The binder, an antibody Fv, covered a β-sheet face of the bacterial small ribosomal subunit protein bS6, where exposed aromatic and aliphatic side chains lie among charged ones. All structures and outcomes described here came from computational prediction, not from measurement.

Target sequence: MKAYEVLYIVKPTLDDEAREAVLDSIKNIITEAKGEVGEIDVWGSRKLAYPIEKFRDGVYTLVNFKADVEFPKELDRRLKISEDVIRHVIVAQEEN

Starting design: VH: EVQLVQSGAEVKKPGSSVKVSCKASGGTFSIYIISWVRQAPGQGLEWMGGILIAIGEPNYAQKFQGRVTITADESTSTAYMELSSLRSEDTAVYYCARARVKIYTLELYSWGQGTLVTVSS VL: NFMLTQPHSVSESPGKTVTISCTRSSGSIEEYSMYWYQQRPGSAPTTVIYRNDKLPSGVPDRFSGSIDSSSNSASLTISGLKTEDEADYYCQSADDDPFTGVFGGGTKLTVL

Predicted starting complex, target first:
């Protein structure tokens, strides 16, 4: 398994329960693929450098995880079709 | 390993601007911040600001707010720092440094070679 | 907004132990990770301690870091001092904004 990061941004209009549901969904996608969820950093609402779908703010969350090299494509696909995730980026972490 | 390579030394006149580049190459890519840190001759390290490359969101130290602009070109893995209205006290070595994205921290773990900017009349 | 205060200089003999302090003026040192950088003359800084007390690969284990909540301070300790440890040392920390950072004023270590 290889180490990855996903940074995703959700609509600022989500309440705490809805934001938690998005995070739980991402964790479940990872664990269902036999991945390991690592550290999770929720940054709170931050101003976007430019608007996304008319939103000027977003709630950023960074998730570290380990998974097979094929899995990031599936996570990317799932996040692209999410109604609540307005931006995401997935990258492999640097290995020493 | 990721290497950070900065543009060459510059000599500038008071009142002008300077733009220093910082290109990341090699290594495995991750979500990261490029920070800019300067050091005047015989002085300590001074954080100027940084940018989250993936989204292009900069933050600046209050001292430099209004004079510094930090940008990134994700397609070339290059960050830029532009400092305007230069004064002689802006003479310094300007470093870029790569930081891991993590809340409540700024973890600088890779440094560029530095760019000497000399401001003289 | 906060400050990190370091002694301007420290000196000690080879083989001995030195401790460099770093005091945070506001915000709890327990909430924000402390970093330590070594800078030799003419060179870019390098990390010697990350996340309060961890050593990067390649840094000798005679370097150690700690924090003390009661004094709101961090310490860099170098044991078994070598002449090659003569350098400037900077502490660095952050606040609630993960894009920001603050350096201490730096400490010149002289090994005599």
């Amino acid at each position: 398994m290889k180490a990855y990061e996903v940074l995703y941004i959700v609509k600022p209009t989500l309440d705490d329960e809805a934001r938690e549901a998005v995070l739980d969904s991402i964790k479940n996608i990872i664990t269902e693929a036999k991945g390991e969820v690592g550290e999770i950093d929720v940054w709170g609402s931050r101003k976007l450098a430019y608007p996304i779908e008319k939103f000027r703010d977003g709630v950023y969350t960074l998730v570290n995880f380990k998974a097979d090299v094929e899995f990031p494509k599936e996570l990317d696909r799932r996040l692209k079709i999410s109604e609540d995730v307005i931006r995401h980026v997935i990258v492999a972490q640097e290995e020493n | 390993e990721v290497q950070l390579v900065q543009s060459g030394a510059e000599v500038k006149k008071p009142g002008s601007s300077v733009k220093v580049s910082c290109k990341a190459s090699g290594g495995t890519f991750s979500i990261y911040i490029i920070s800019w840190v300067r050091q005047a001759p015989g002085q300590g390290l001074e954080w100027m600001g940084g940018i989250l490359i993936a989204i292009g969101e900069p933050n600046y130290a209050q001292k430099f707010q209004g004079r510094v602009t930090i940008t990134a070109d994700e397609s070339t893995s290059t960050a830029y720092m532009e400092l305007s209205s230069l004064r002689s006290e802006d003479t310094a070595v300007y470093y870029c440094a790569r930081a891991r994205v993590k809340i409540y921290t700024l973890e600088l773990y890779s440094w560029g070679q530095g760019t000497l900017v000399t401001v003289s009349s | 907004n906060f400050m990190l205060t370091q002694p301007h200089s420290v000196s000690e003999s080879p083989g001995k132990t030195v401790t460099i302090s770093c005091t945070r003026s506001s915000g709890s040192i327990e909430e924000y990770s402390m970093y330590w950088y070594q800078q030799r003359p003419g060179s870019a800084p390098t990390t010697v301690i990350y996340r309060n007390d961890k050593l990067p690969s390649g840094v000798p284990d005679r370097f150690s870091g700690s924090i003390d909540s009661s004094s709101n301070s961090a310490s860099l300790t170098i044991s078994g001092l070598k002449t090659e440890d003569e350098a400037d040392y900077y502490c660095q920390s952050a606040d609630d904004d993960p894009f920001t950072g603050v350096f201490g004023g730096g400490t010149k270590l002289t090994v005599l």

Binder residues are marked HC (heavy chain) or LC (light chain), and unmarked residues belong to the target. Numbering is sequential along each chain.

Initially, HC Leu52, HC Val101, HC Ile103, LC Pro98 and LC Phe99 surrounded Trp43, while HC Ile31 lay against Glu5, Leu7, Val89 and Val91. Salt bridges reached Glu39, Arg46 and Glu94. Each variant was built from and compared with the best design so far, called the working design.

## Variant 1

With HC Ser30Arg, Ile31Leu, Ile55Trp and Arg98Ser, predicted binding went down. HC Ile31 had supplied nonpolar packing, HC Ile55 had rested on Tyr60, and HC Arg98 had paired with Glu94, whereas HC Ser30 had only grazed the target. The variant could not be placed reliably, and no single replacement could be blamed.

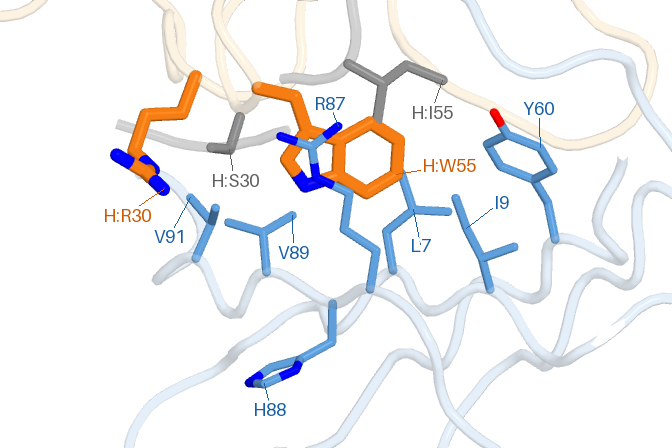
HC Ile55Trp and Ser30Arg, with old side chains gray, new ones orange, and target residues including Tyr60, Arg87 and Val91 blue. Here and below, any dashes link polar atoms that lie close in one sampled model; the discussion ignores those that don't recur across predictions.

## Variant 2

Relative to the working design, LC Asp97Lys made the modelled interaction weaker. The aspartate had formed a salt bridge with Arg46. No dependable structure emerged, but the charge reversal plausibly turned attraction into repulsion.

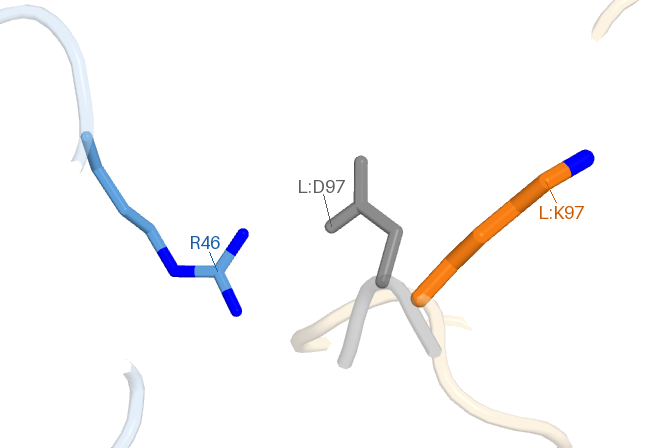
LC Asp97Lys beside target Arg46.

## Variant 3

Carrying HC Thr28Ser, Ser30Arg and Ile53Val with LC Pro98Arg, the binder was impaired in predicted binding. HC Thr28 had lain against Glu94 and LC Pro98 against Trp43 and Arg46, while the other two positions had made little contact. An arginine beside Arg46 may have been repelled, although the uncertain structure and combined replacements left the cause open.

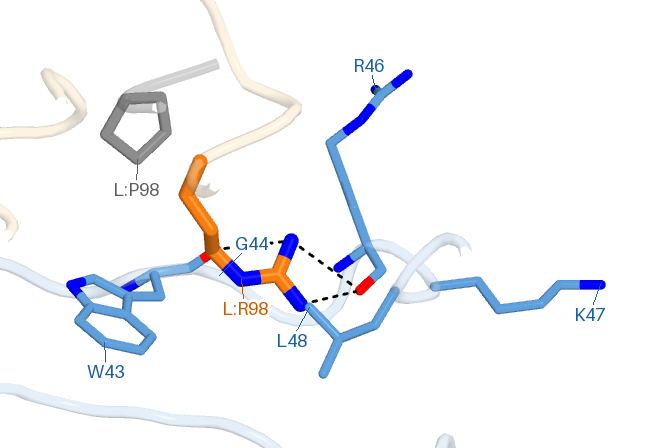
LC Pro98Arg with target Trp43, Gly44 and Arg46.

## Variant 4

Together, HC Ser30Met, Leu52Val, Glu57Tyr and Lys102His were predicted to reduce affinity. HC Leu52 had touched Trp43, HC Glu57 had paired with Arg46 and hydrogen-bonded to Tyr60, and HC Lys102 had paired with Glu39. Two salt bridges were thus at risk at once, but no reliable complex showed which loss mattered.

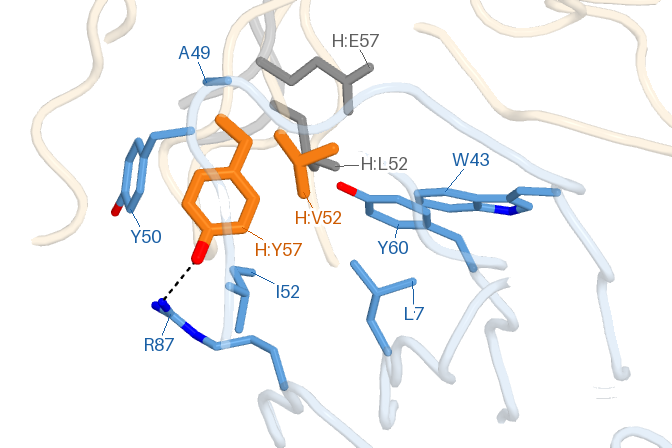
HC Glu57Tyr and Leu52Val with target Trp43, Tyr60 and Arg87.

## Variant 5

Our calculations indicated that HC Leu52Phe disfavored complex formation. Leucine had fitted against Trp43, and the larger, rigid ring may have crowded that site, though its placement was uncertain. The starting sequence remained the working design.

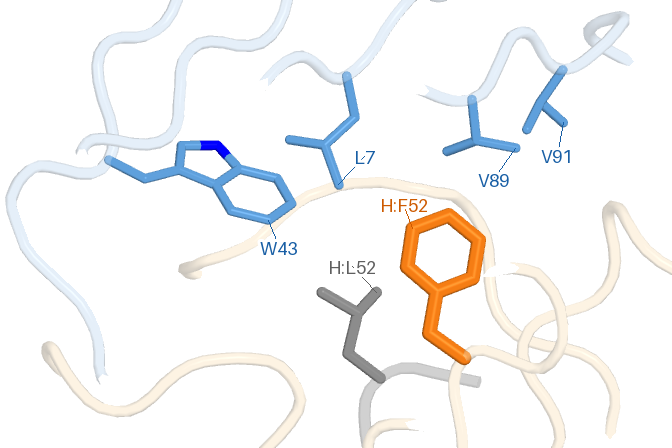
HC Leu52Phe with target Leu7, Trp43, Val89 and Val91.

## Variant 6

With HC Ser30Arg alone, predicted affinity rose above that of the working design. Serine had only brushed Glu5, Val91 and Ala92. The longer arginine lay along Val91 and Glu94 and hydrogen-bonded to the Ala92 backbone, while its own backbone bonded to Glu5. Its reach and charge probably suited this acidic edge.

The binder also shifted, gaining contacts through HC Thr28 and HC Phe29 while giving up some packing against Tyr60, Leu62 and Val89. The replacement was kept, and its benefit had evidently been masked by the accompanying changes in variants 1 and 3.

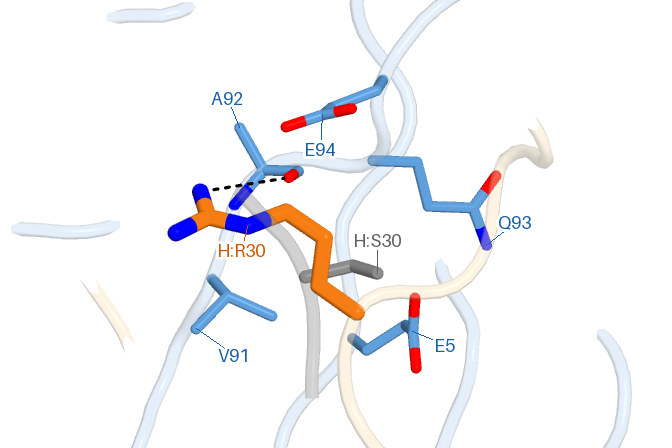
HC Ser30Arg with target Glu5 and Val91 through Glu94.

## Variant 7

With HC Lys102Asn, predicted binding went down sharply. Lysine had formed salt bridges with both Glu39 and Asp41. The new arrangement was unresolved, but a short, neutral amide presumably could not replace those interactions in this background.

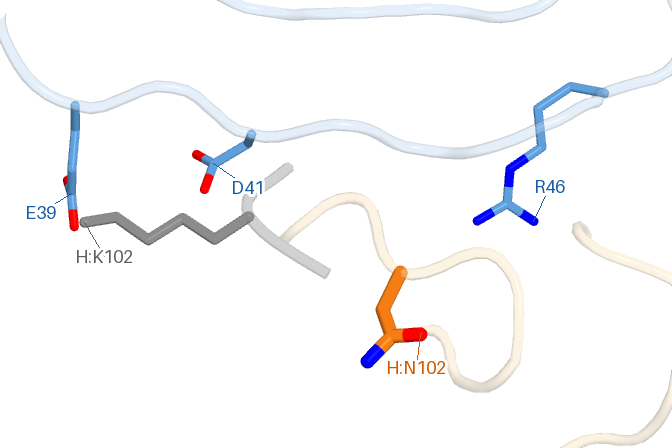
HC Lys102Asn laid onto the earlier design's pose, with target Glu39, Asp41 and Arg46.

## Variant 8

Relative to the working design, HC Ala54Trp made the computed interaction much weaker. Alanine had made no persistent contact, so the trouble probably lay in accommodating a bulky indole. No trustworthy structure was available to confirm a clash.

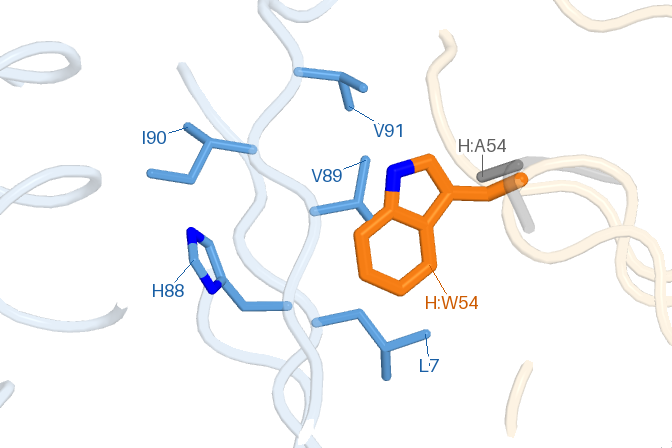
HC Ala54Trp laid onto the earlier design's pose, with target Leu7, Val89 and Val91.

## Variant 9

Carrying HC Ile103Lys, the binder was greatly improved in predicted binding, and it became the working design. The isoleucine in this CDR-H3 position no longer touched the target consistently, and neither did the lysine. Elsewhere, HC Glu57 regained its salbridge with Arg46, but the local contacts did not explain so large a gain.

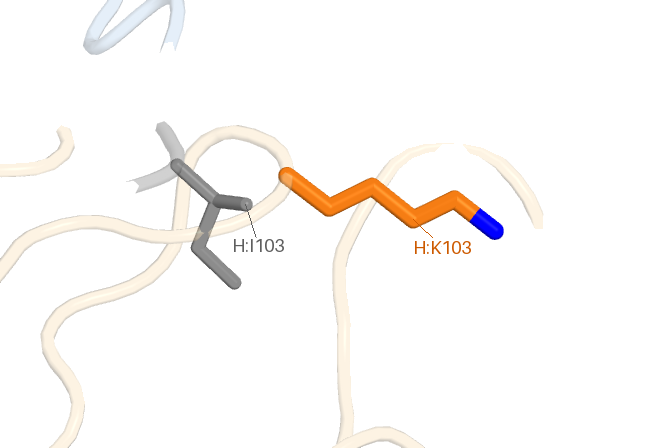
HC Ile103Lys with the old binder laid onto the new pose and no target residue near enough to draw.

## Variant 10

HC Val101Tyr was predicted to reduce affinity severely compared with the working design. Valine had sat against Trp43 and hydrogen-bonded to it through the binder's backbone. Tyrosine may have been too large for that close approach, although the variant could not be positioned with confidence.

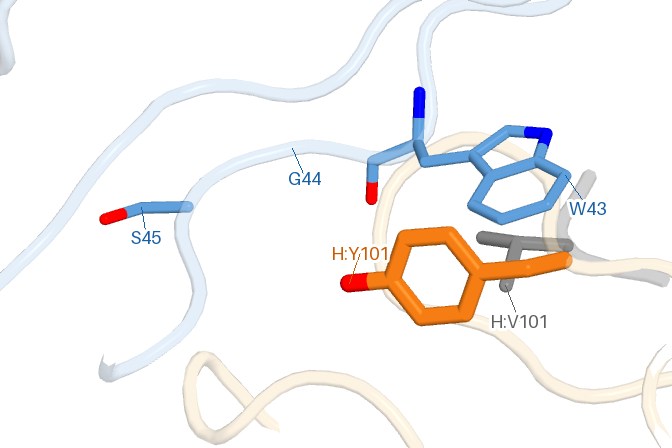
HC Val101Tyr laid onto the earlier design's pose, with target Trp43, Gly44 and Ser45.

## Variant 11

Our calculations indicated that HC Ile55Leu was roughly neutral toward complex formation. Both isomers rested on Arg87 and Val89, suggesting that this contact was insensitive to where the side chain branched. Isoleucine was retained.

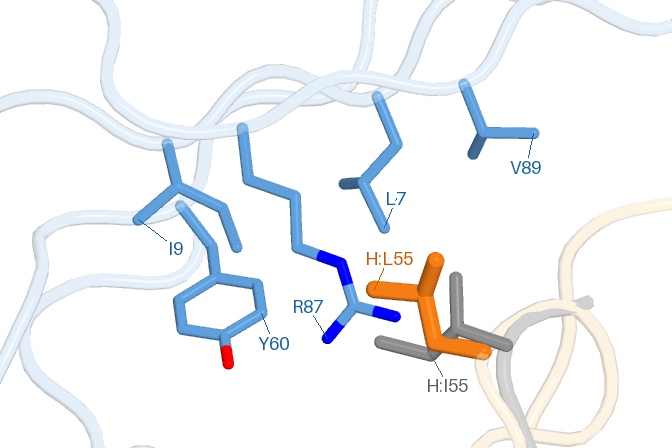
HC Ile55Leu with target Tyr60, Arg87 and Val89.

## Variant 12

With HC Phe29Lys, Ala54Asn, Lys102His and Tyr104Gly, expected affinity rose above that of the working design. HC Lys29 exchanged the phenylalanine's packing against Glu5 and Gln93 for a main-chain hydrogen bond with Glu94, and HC Asn54 just reached Val91. HC His102 gave up the salt bridges to Glu39 and Asp41, and HC Gly104 lost the tyrosine's contacts with Val42, Trp43 and Gly44.

Neighboring CDR-H1 contacts also rearranged, with HC Ile31 now reaching Val6. All four replacements were carried forward, although none could be credited individually and the contacts did not clearly account for the gain.

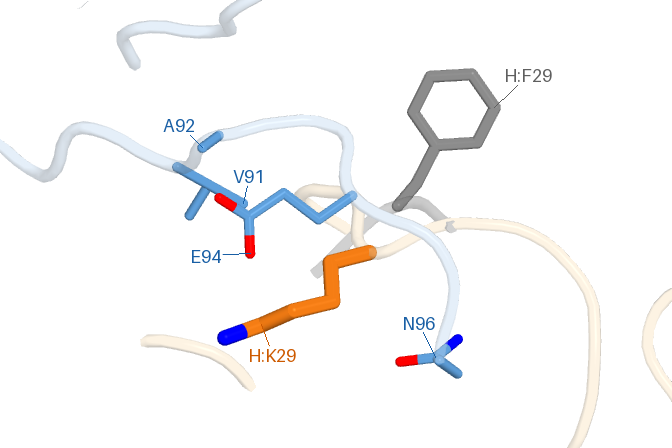
HC Phe29Lys with the old binder laid onto the new pose, beside target Val91, Ala92, Glu94 and Asn96.

## Variant 13

With LC Pro98Asn, predicted binding went up. Proline had leaned on Trp43, whereas asparagine lay against Ser45 and hydrogen-bonded to its backbone, suggesting that a polar amide suited this stretch of strand. Hydrogen bonds also formed from the HC Val101 backbone to Trp43 and from HC His102 to Asp41. The replacement joined the working design.

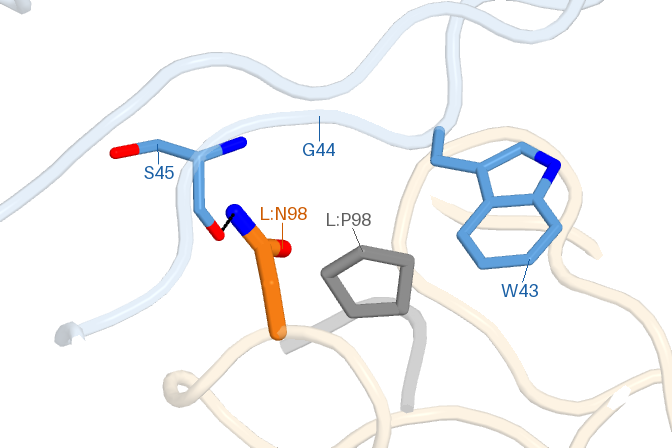
LC Pro98Asn with target Trp43, Gly44 and Ser45.

## Variant 14

Relative to the working design, the reversion HC Arg30Ser made the modelled interaction weaker. Arginine had contacted Glu5 and Gln93, hydrogen-bonding to the latter, whereas serine merely skimmed Glu5 and Val91. HC Leu52 also lost contact with Leu7, though HC Ile31 gained one with Trp43. As in variant 6, the longer side chain appeared to matter, and arginine stayed.

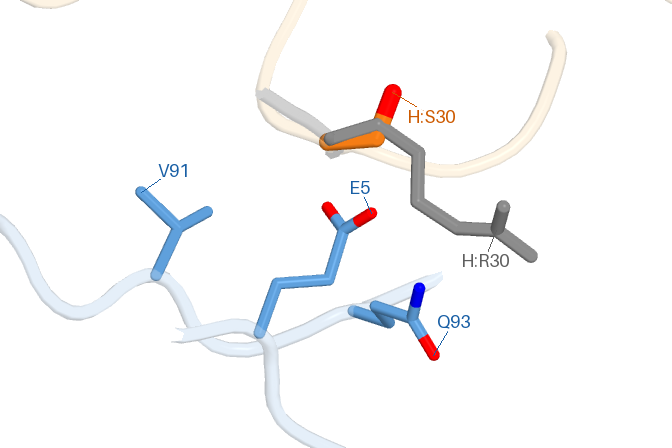
HC Arg30Ser with target Glu5, Val91 and Gln93.

## Variant 15

Carrying HC Ile55Tyr, the binder was essentially unchanged in predicted binding. Tyrosine kept the contacts with Arg87 and Val89, added Leu7, Ile9, Tyr60 and His88, and hydrogen-bonded to the backbones of Leu7 and Val89. The cost of burying its hydroxyl may have offset these additions, and the replacement was not adopted.

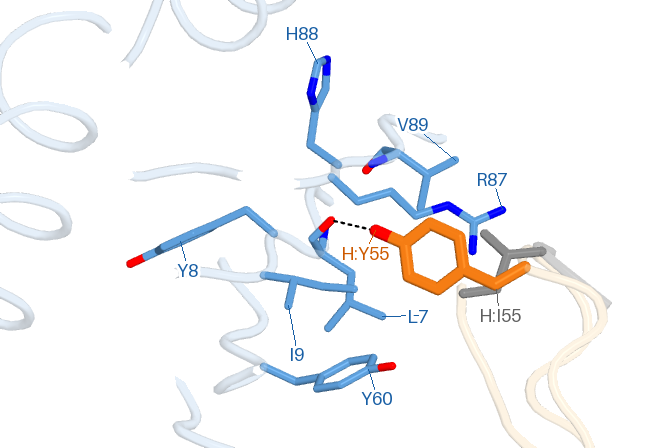
HC Ile55Tyr with target Leu7, Ile9, Tyr60 and Arg87 through Val89.

## The final design and the target's preferences

The best design was variant 13, which had a confidently modelled interface and was predicted to bind far better than the start. It carried HC Phe29Lys, Ser30Arg, Ala54Asn, Lys102His, Ile103Lys and Tyr104Gly, together with LC Pro98Asn.

Final design: VH: EVQLVQSGAEVKKPGSSVKVSCKASGGTKRIYIISWVRQAPGQGLEWMGGILINIGEPNYAQKFQGRVTITADESTSTAYMELSSLRSEDTAVYYCARARVHKGTLELYSWGQGTLVTVSS VL: NFMLTQPHSVSESPGKTVTISCTRSSGSIEEYSMYWYQQRPGSAPTTVIYRNDKLPSGVPDRFSGSIDSSSNSASLTISGLKTEDEADYYCQSADDDNFTGVFGGGTKLTVL

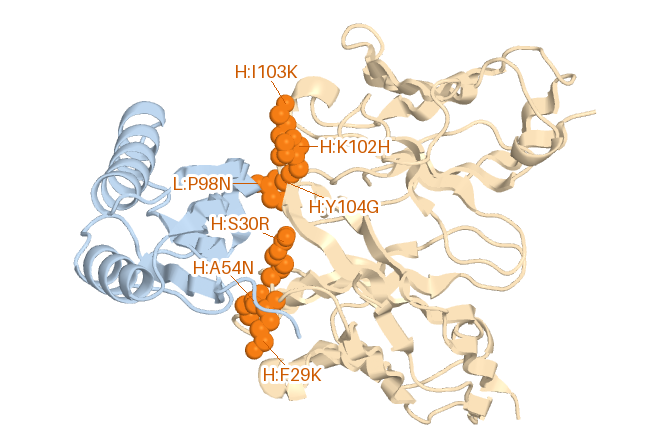
The final complex, with the target pale blue, the binder pale orange, and side chains that differ from the start as orange spheres.

At the center of the site, the predictions favored modest aliphatic side chains at HC 52 and HC 101 against Trp43, accompanied by LC Phe99 and, over Leu7 and Val91, HC Ile31. Around this core they favored arginine at HC 30 near Glu5 and Gln93, and asparagine at LC 98 against the Ser45 backbone. Acidic residues suited the region of Arg46, where HC Glu57 bridged both Arg46 and Arg87, although that glutamate was never replaced alone. CDR-H1 backbone groups held the target's C-terminal tail, while HC His102 and LC Arg51 engaged Asp41.

Lysine was strongly preferred to isoleucine at HC 103 for reasons that remained unclear, and HC 55 accepted leucine or tyrosine without benefit. The predictions argued against large aromatic rings at HC 52, HC 54 and HC 101, lysine at LC 97, and asparagine at HC 102.